# Substitutions in a nanobody designed against a FeoA-like domain

The starting design was a 125-residue nanobody (VHH) with no well-defined predicted position on its target, a ferrous iron transporter FeoA-like domain-containing protein from unclassified Acidobacteriota. All structures and effects on binding described here were computed, and none was measured.

Target sequence: MEPQPDENRQGSEAGIRLVQLGRGDRGRMAAAELERDECQLLHALGLTDRCLLKVCKQGDPCIVQVRATRIGISQRLAERILVVPAESE

Starting nanobody: QVQLVESGGGSVQAGGSLRLSCAASGSISSIKVLGWFRQAPGKEREGVAALYIEVGVPYYANSVKGRFTVSLDNAKNTVYLQMNSLKPEDTALYYCAAQREIIVFGGYPEYIDYWGQGTQVTVSA

Residues are numbered sequentially along each chain, without an antibody numbering scheme. Every substitution was made in the nanobody, and each design was built on and compared with the running best.

## Design 1

The combination of p.Tyr52Arg and p.Glu54Gln in CDR2 with p.Ile103Phe and p.Tyr108Arg in CDR3 was predicted to impair binding. It made the loops more positively charged, but neither version docked reliably, so contacts could not explain the loss.

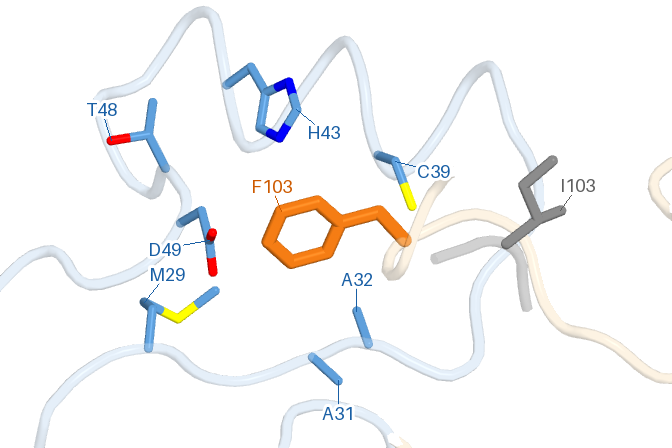
Close-up of p.Ile103Phe near target Met29, Cys39 and His43, with the old binder laid onto the new pose (old side chain gray, new orange, target residues blue). Dashes in these pictures mark polar contacts in a single prediction; the discussion ignores those that don't recur across predictions.

## Design 2

Together, p.Val57Ala in CDR2 and p.Phe105Val, p.Gly106Pro and p.Tyr108His in CDR3 left predicted binding about unchanged. Despite three smaller side chains and a stiffer backbone, the placement remained uncertain, and the starting design stayed the running best.

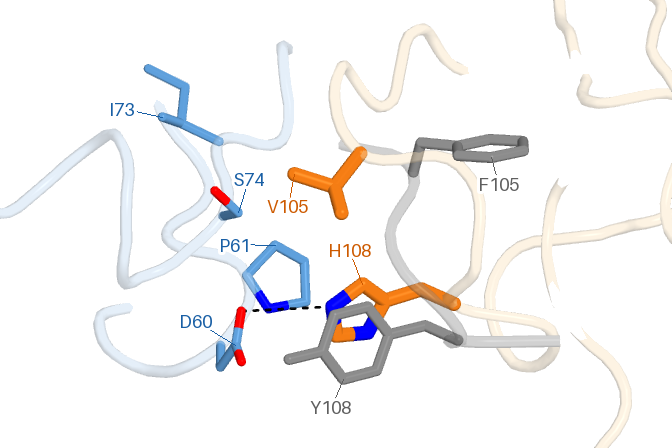
The p.Tyr108His and p.Phe105Val substitutions with target Asp60, Pro61, Ile73 and Ser74, the old binder laid onto the new pose.

## Design 3

The CDR2 substitution p.Tyr59His gave a large predicted gain and became the running best. The nanobody now had a defined pose, with His59 against Leu41 on a target helix. The smaller ring may have fitted there more easily, although the parent offered no reliable contacts for comparison.

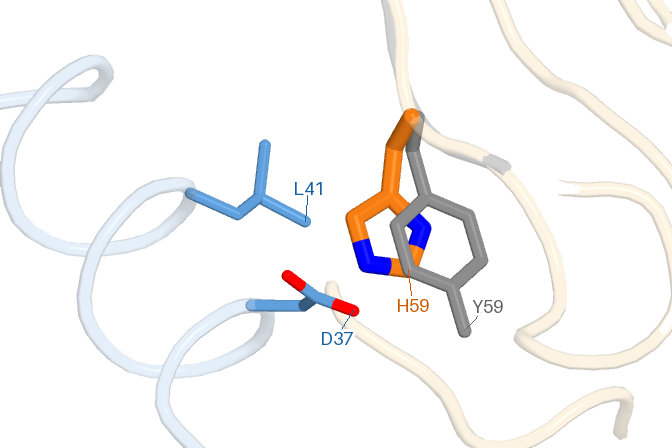
The p.Tyr59His substitution with target Asp37 and Leu41, the old binder laid onto the new pose.

## Design 4

For p.Tyr52Lys, p.Ile103Leu, p.Val104Leu and p.Phe105Gly, the predicted effect was strongly negative, and the pose was lost. Tyr52 had rested on the target's Leu41 and Leu45, and Ile103 on its Pro61 and Gly72. Val104 had met target Leu42 and formed a backbone hydrogen bond with Gly72, while Phe105 only grazed Ser74. A charge beside the leucines was plausibly unfavorable, but its effect was not isolated.

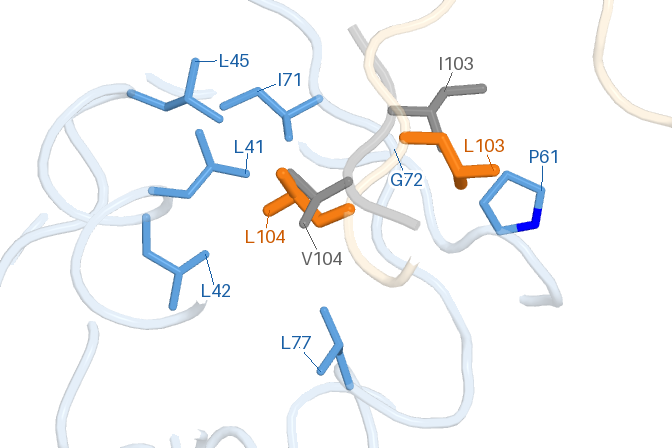
The p.Val104Leu and p.Ile103Leu substitutions with target Leu42, Pro61, Gly72 and neighbors.

## Design 5

A large predicted loss followed p.Val55Thr, p.His59Tyr, p.Ile102Asp and p.Tyr108Leu. Docking became uncertain. Ile102 had lain against the target's Leu45 and Ile71, its backbone bonded to Gly72, and such a nonpolar site would probably disfavor aspartate. However, the design also altered Val55 at the edge of target Ala44 and Leu45, removed Tyr108 from target Ser74 and Arg76, and undid the helpful His59.

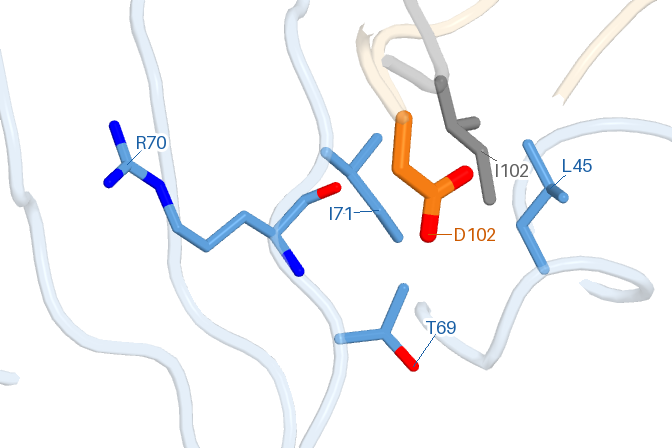
The p.Ile102Asp substitution with target Leu45, Arg70 and Ile71, the variant laid onto the earlier pose.

## Design 6

On its own, p.Ile103Leu was expected to hurt binding. Leucine covered the target's Pro61 and Gly72 as isoleucine had, so the contacts did not explain the difference. The two are isomers, which suggested that side-chain shape mattered at this CDR3 position.

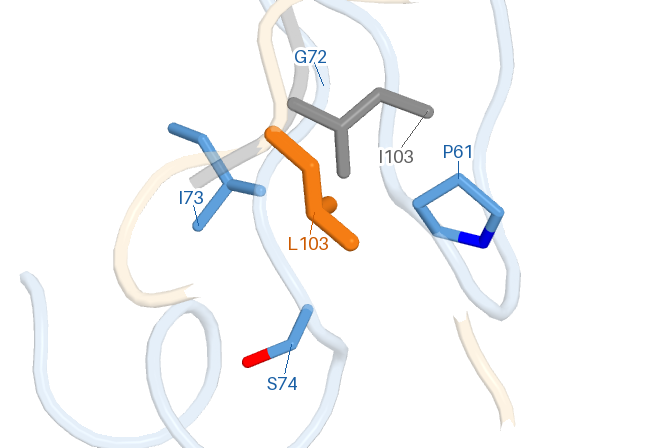
The p.Ile103Leu substitution with target Pro61, Gly72, Ile73 and Ser74.

## Design 7

The predicted effect of p.Ile103Val was negative. Valine retained isoleucine's branching next to the backbone and still reached target Pro61 and Gly72. Being one carbon shorter, it may have covered them less fully, implying that length mattered as well as shape.

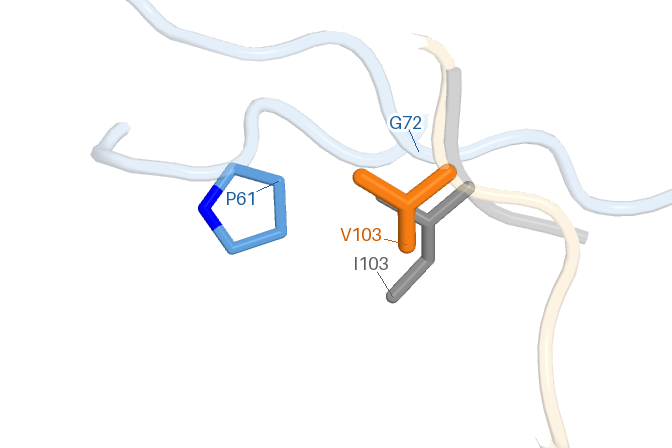
The p.Ile103Val substitution with target Pro61 and Gly72.

## Design 8

The substitution p.Ile102Gly was predicted to impair binding severely, and no dependable pose remained. Glycine offered no side chain to the target's Leu45 and Ile71. Its flexibility may also have loosened the stretch of CDR3 backbone that had bonded to Gly72 in the target's strand.

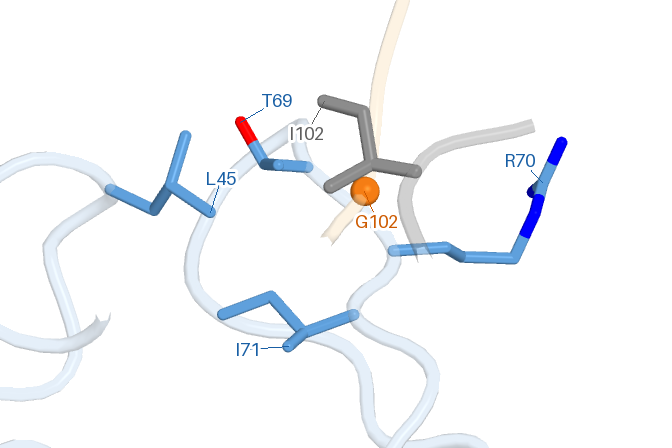
The p.Ile102Gly substitution with target Leu45, Thr69, Arg70 and Ile71.

## Design 9

In CDR3, p.Tyr111Gly produced a large predicted loss. Tyr111 had lain against Asp60 and Pro61 in a target loop and hydrogen-bonded to Asp60. Without its ring and hydroxyl, the nanobody no longer docked reliably, suggesting that this tyrosine served as an anchor.

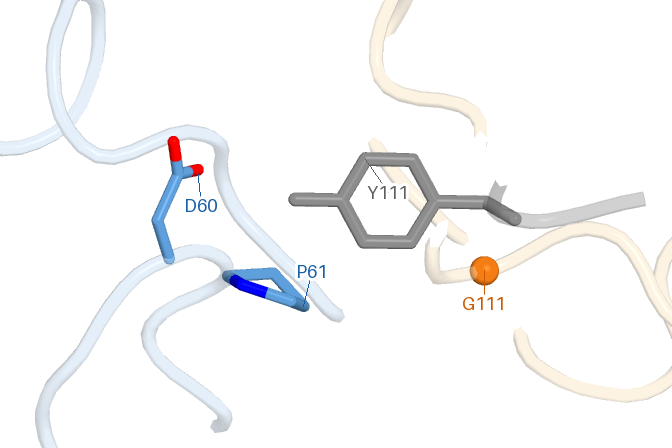
The p.Tyr111Gly substitution with target Asp60 and Pro61.

## Design 10

The set p.Val55Thr, p.Val57Tyr, p.Ile102Ser and p.Val104Phe was expected to hurt binding greatly, and left the pose unresolved. It put hydroxyl groups at positions 55 and 102, both near target Leu45, and large rings where valines had met target Leu41 and Leu42. Either polarity or crowding could have been responsible.

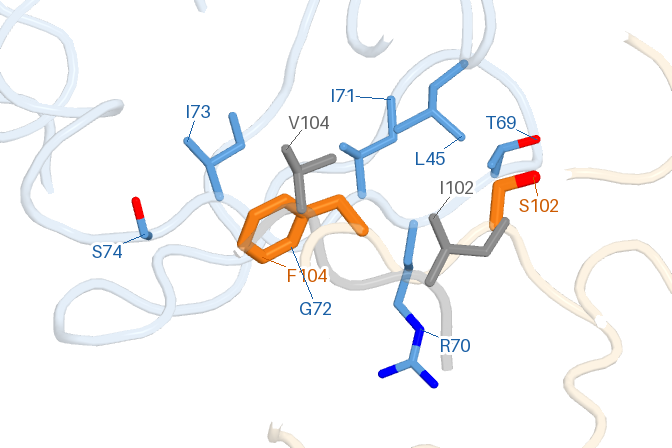
The p.Val104Phe and p.Ile102Ser substitutions with target Leu45, Ile71, Gly72 and neighbors.

## Design 11

With p.Ile103His, the predicted effect was strongly negative. Unlike leucine and valine, histidine did not preserve the pose. Its flat, polar ring was probably a poor match for the target's Pro61 and Gly72, which offer no polar side chains.

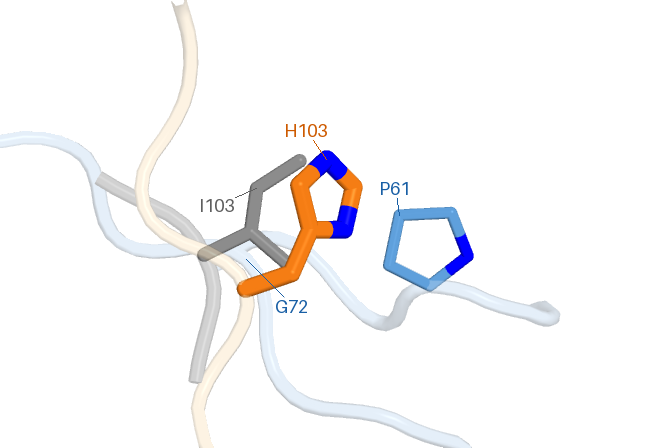
The p.Ile103His substitution with target Pro61 and Gly72.

## Design 12

Combining p.Gly56Asn, p.His59Tyr, p.Phe105Pro and p.Pro109Ala was predicted to improve binding, and all four entered the running best. Pro105 settled against target Leu77, whereas phenylalanine had only brushed Ser74, and proline may also have stiffened CDR3. Position 59 exchanged the target's Leu41 for its Asp37 and Glu38, and Val55 sat more firmly on target Ala44. Positions 56 and 109 made no consistent contact before or after. This comparison could not apportion the gain.

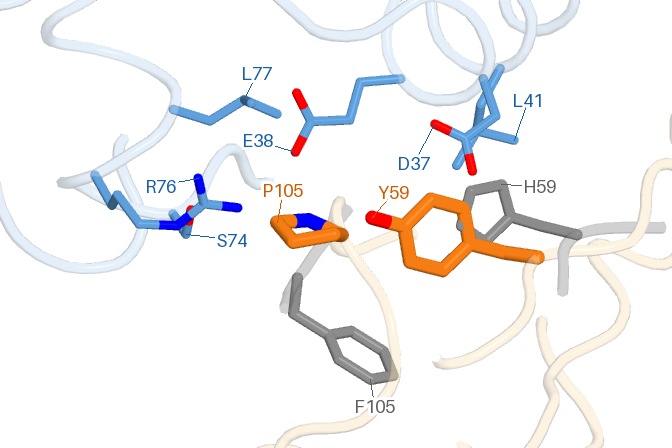
The p.Phe105Pro and p.His59Tyr substitutions with target Asp37, Glu38, Leu41 and Leu77.

## Design 13

Reintroducing p.Tyr59His brought a predicted loss. Histidine did not keep tyrosine's contacts with target Asp37 and Glu38. Nearby, Tyr52 gained target Leu45, Val57 moved from Leu41 to Ala44, Val55 left Ala44, and Tyr111 left Pro61. The substitution favored in design 3 was thus disfavored here, so the preference at position 59 evidently depended on the surrounding loops.

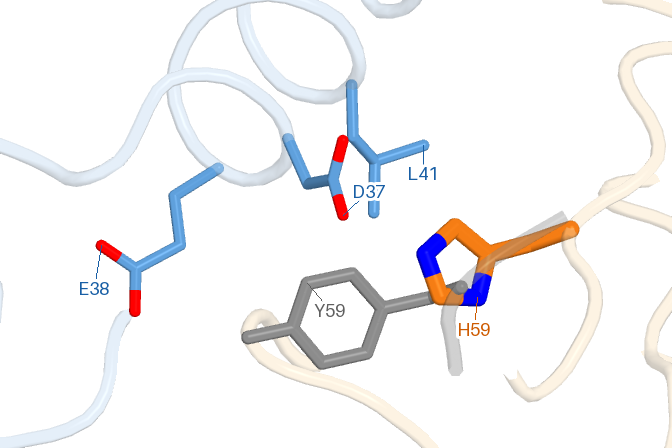
The p.Tyr59His substitution with target Asp37, Glu38 and Leu41.

## Design 14

The reversion p.Ala109Pro had an essentially neutral predicted effect, and Ala109 was retained. Neither residue engaged the target consistently, so this CDR3 position probably contributed little to the gain in design 12.

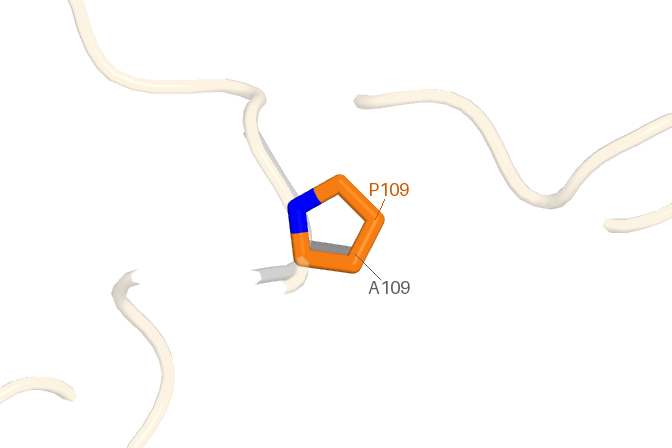
The p.Ala109Pro substitution, with no target residue close enough to be drawn.

## Design 15

The substitution p.Ile102Ala was expected to help binding and became the running best. Alanine gave up the target's Ile71 but kept the contact with Leu45 and the backbone hydrogen bond to Gly72. The neighboring nanobody residue, Glu101, gained a salt bridge with target Arg70. A methyl group may have let the loop sit closer while preserving the packing and backbone restraint that glycine lacked.

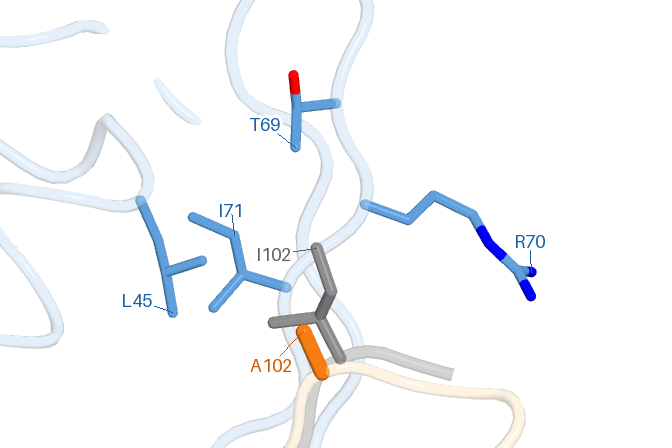
The p.Ile102Ala substitution with target Leu45, Thr69, Arg70 and Ile71.

## Design 16

For p.Tyr108Asn, the predicted loss was large, and the pose became uncertain. Tyr108 had no persistent target contact in the running best, so the contacts did not account for this result. The ring may have supported the conformation of CDR3.

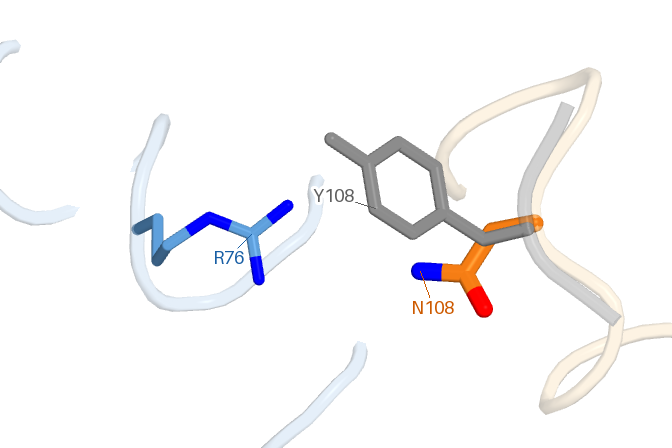
The p.Tyr108Asn substitution with target Arg76, the variant laid onto the earlier pose.

## Design 17

Jointly, p.Tyr52Phe, p.Val57Ser, p.Pro105Ser and p.Tyr108Gln were predicted to impair binding. Phe52 added target Leu45 to the existing Leu41 contact, and Gln108 reached target Arg76. The serines, however, only skimmed the target's Leu41 and Leu77, where valine and proline had packed. Glu101 also lost its salt bridge, and Ala102 its contact with Leu45. Poorer nonpolar packing was a plausible cause, though no substitution could be singled out.

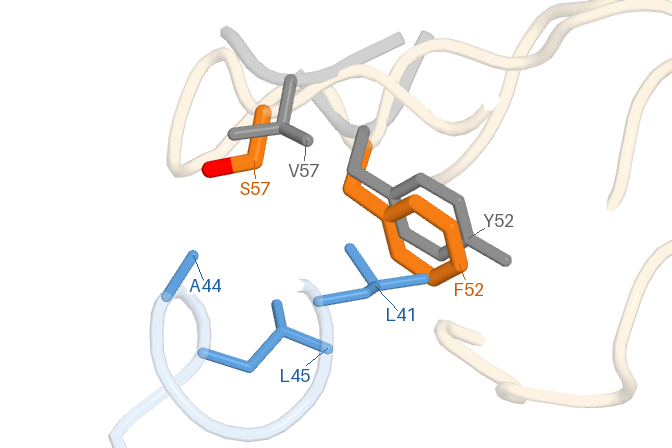
The p.Tyr52Phe and p.Val57Ser substitutions with target Leu41, Ala44 and Leu45.

## Design 18

The predicted effect of p.Tyr52Leu was strongly negative. Leucine touched target Leu41 and Leu45, where tyrosine had touched only Leu41, but its neighbors rearranged. Val55 and Ala102 lost Leu45 while Val104 gained it, and Val57 moved to Ala44 as Tyr59 took up Leu41. The tyrosine ring may have held both loops in a better arrangement against the helix.

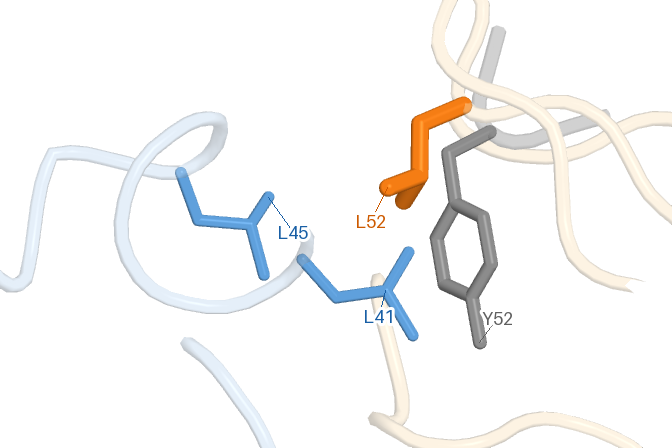
The p.Tyr52Leu substitution with target Leu41 and Leu45.

## The resulting nanobody and what the target favored

Design 15 was the best overall, carrying p.Gly56Asn, p.Ile102Ala, p.Phe105Pro and p.Pro109Ala. Its predicted gain over the start was large, and its interface was modelled with moderate confidence.

Final nanobody: QVQLVESGGGSVQAGGSLRLSCAASGSISSIKVLGWFRQAPGKEREGVAALYIEVNVPYYANSVKGRFTVSLDNAKNTVYLQMNSLKPEDTALYYCAAQREAIVPGGYAEYIDYWGQGTQVTVSA

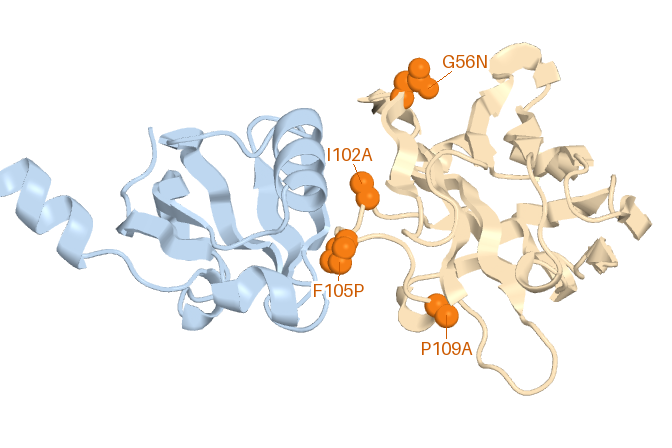
The final complex, with the target pale blue, the binder pale orange and side chains differing from the start as orange spheres.

The predictions favored a CDR3 that paired its backbone with the target, through Ala102 to Gly72 and Val104 to Gly72 and Ser74. Its side chains were compact and nonpolar: alanine at 102 against target Leu45, isoleucine at 103 on Pro61 and Gly72, valine at 104 among Leu41, Leu42 and Leu77, and proline at 105 on Leu77. From CDR2, Tyr52, Val55 and Val57 covered the target helix at Leu41, Ala44 and Leu45. The choices at 55, 57, 104 and 105 were tested only in combinations and were less certain.

Polar contacts bordered this core. Tyr111 bonded to the target's Asp60 while covering Pro61, Glu101 paired with target Arg70, and framework Lys65 paired with target Asp37. Tyrosine was preferred at 59 only once the loops had changed.

The predictions argued against glycine at 102 or 111, leucine, valine or histidine at 103, leucine at 52, and asparagine at 108, even though Tyr108 had no steady target contact. Designs that put polar residues on the leucine-rich surface also fared poorly, although always alongside other substitutions.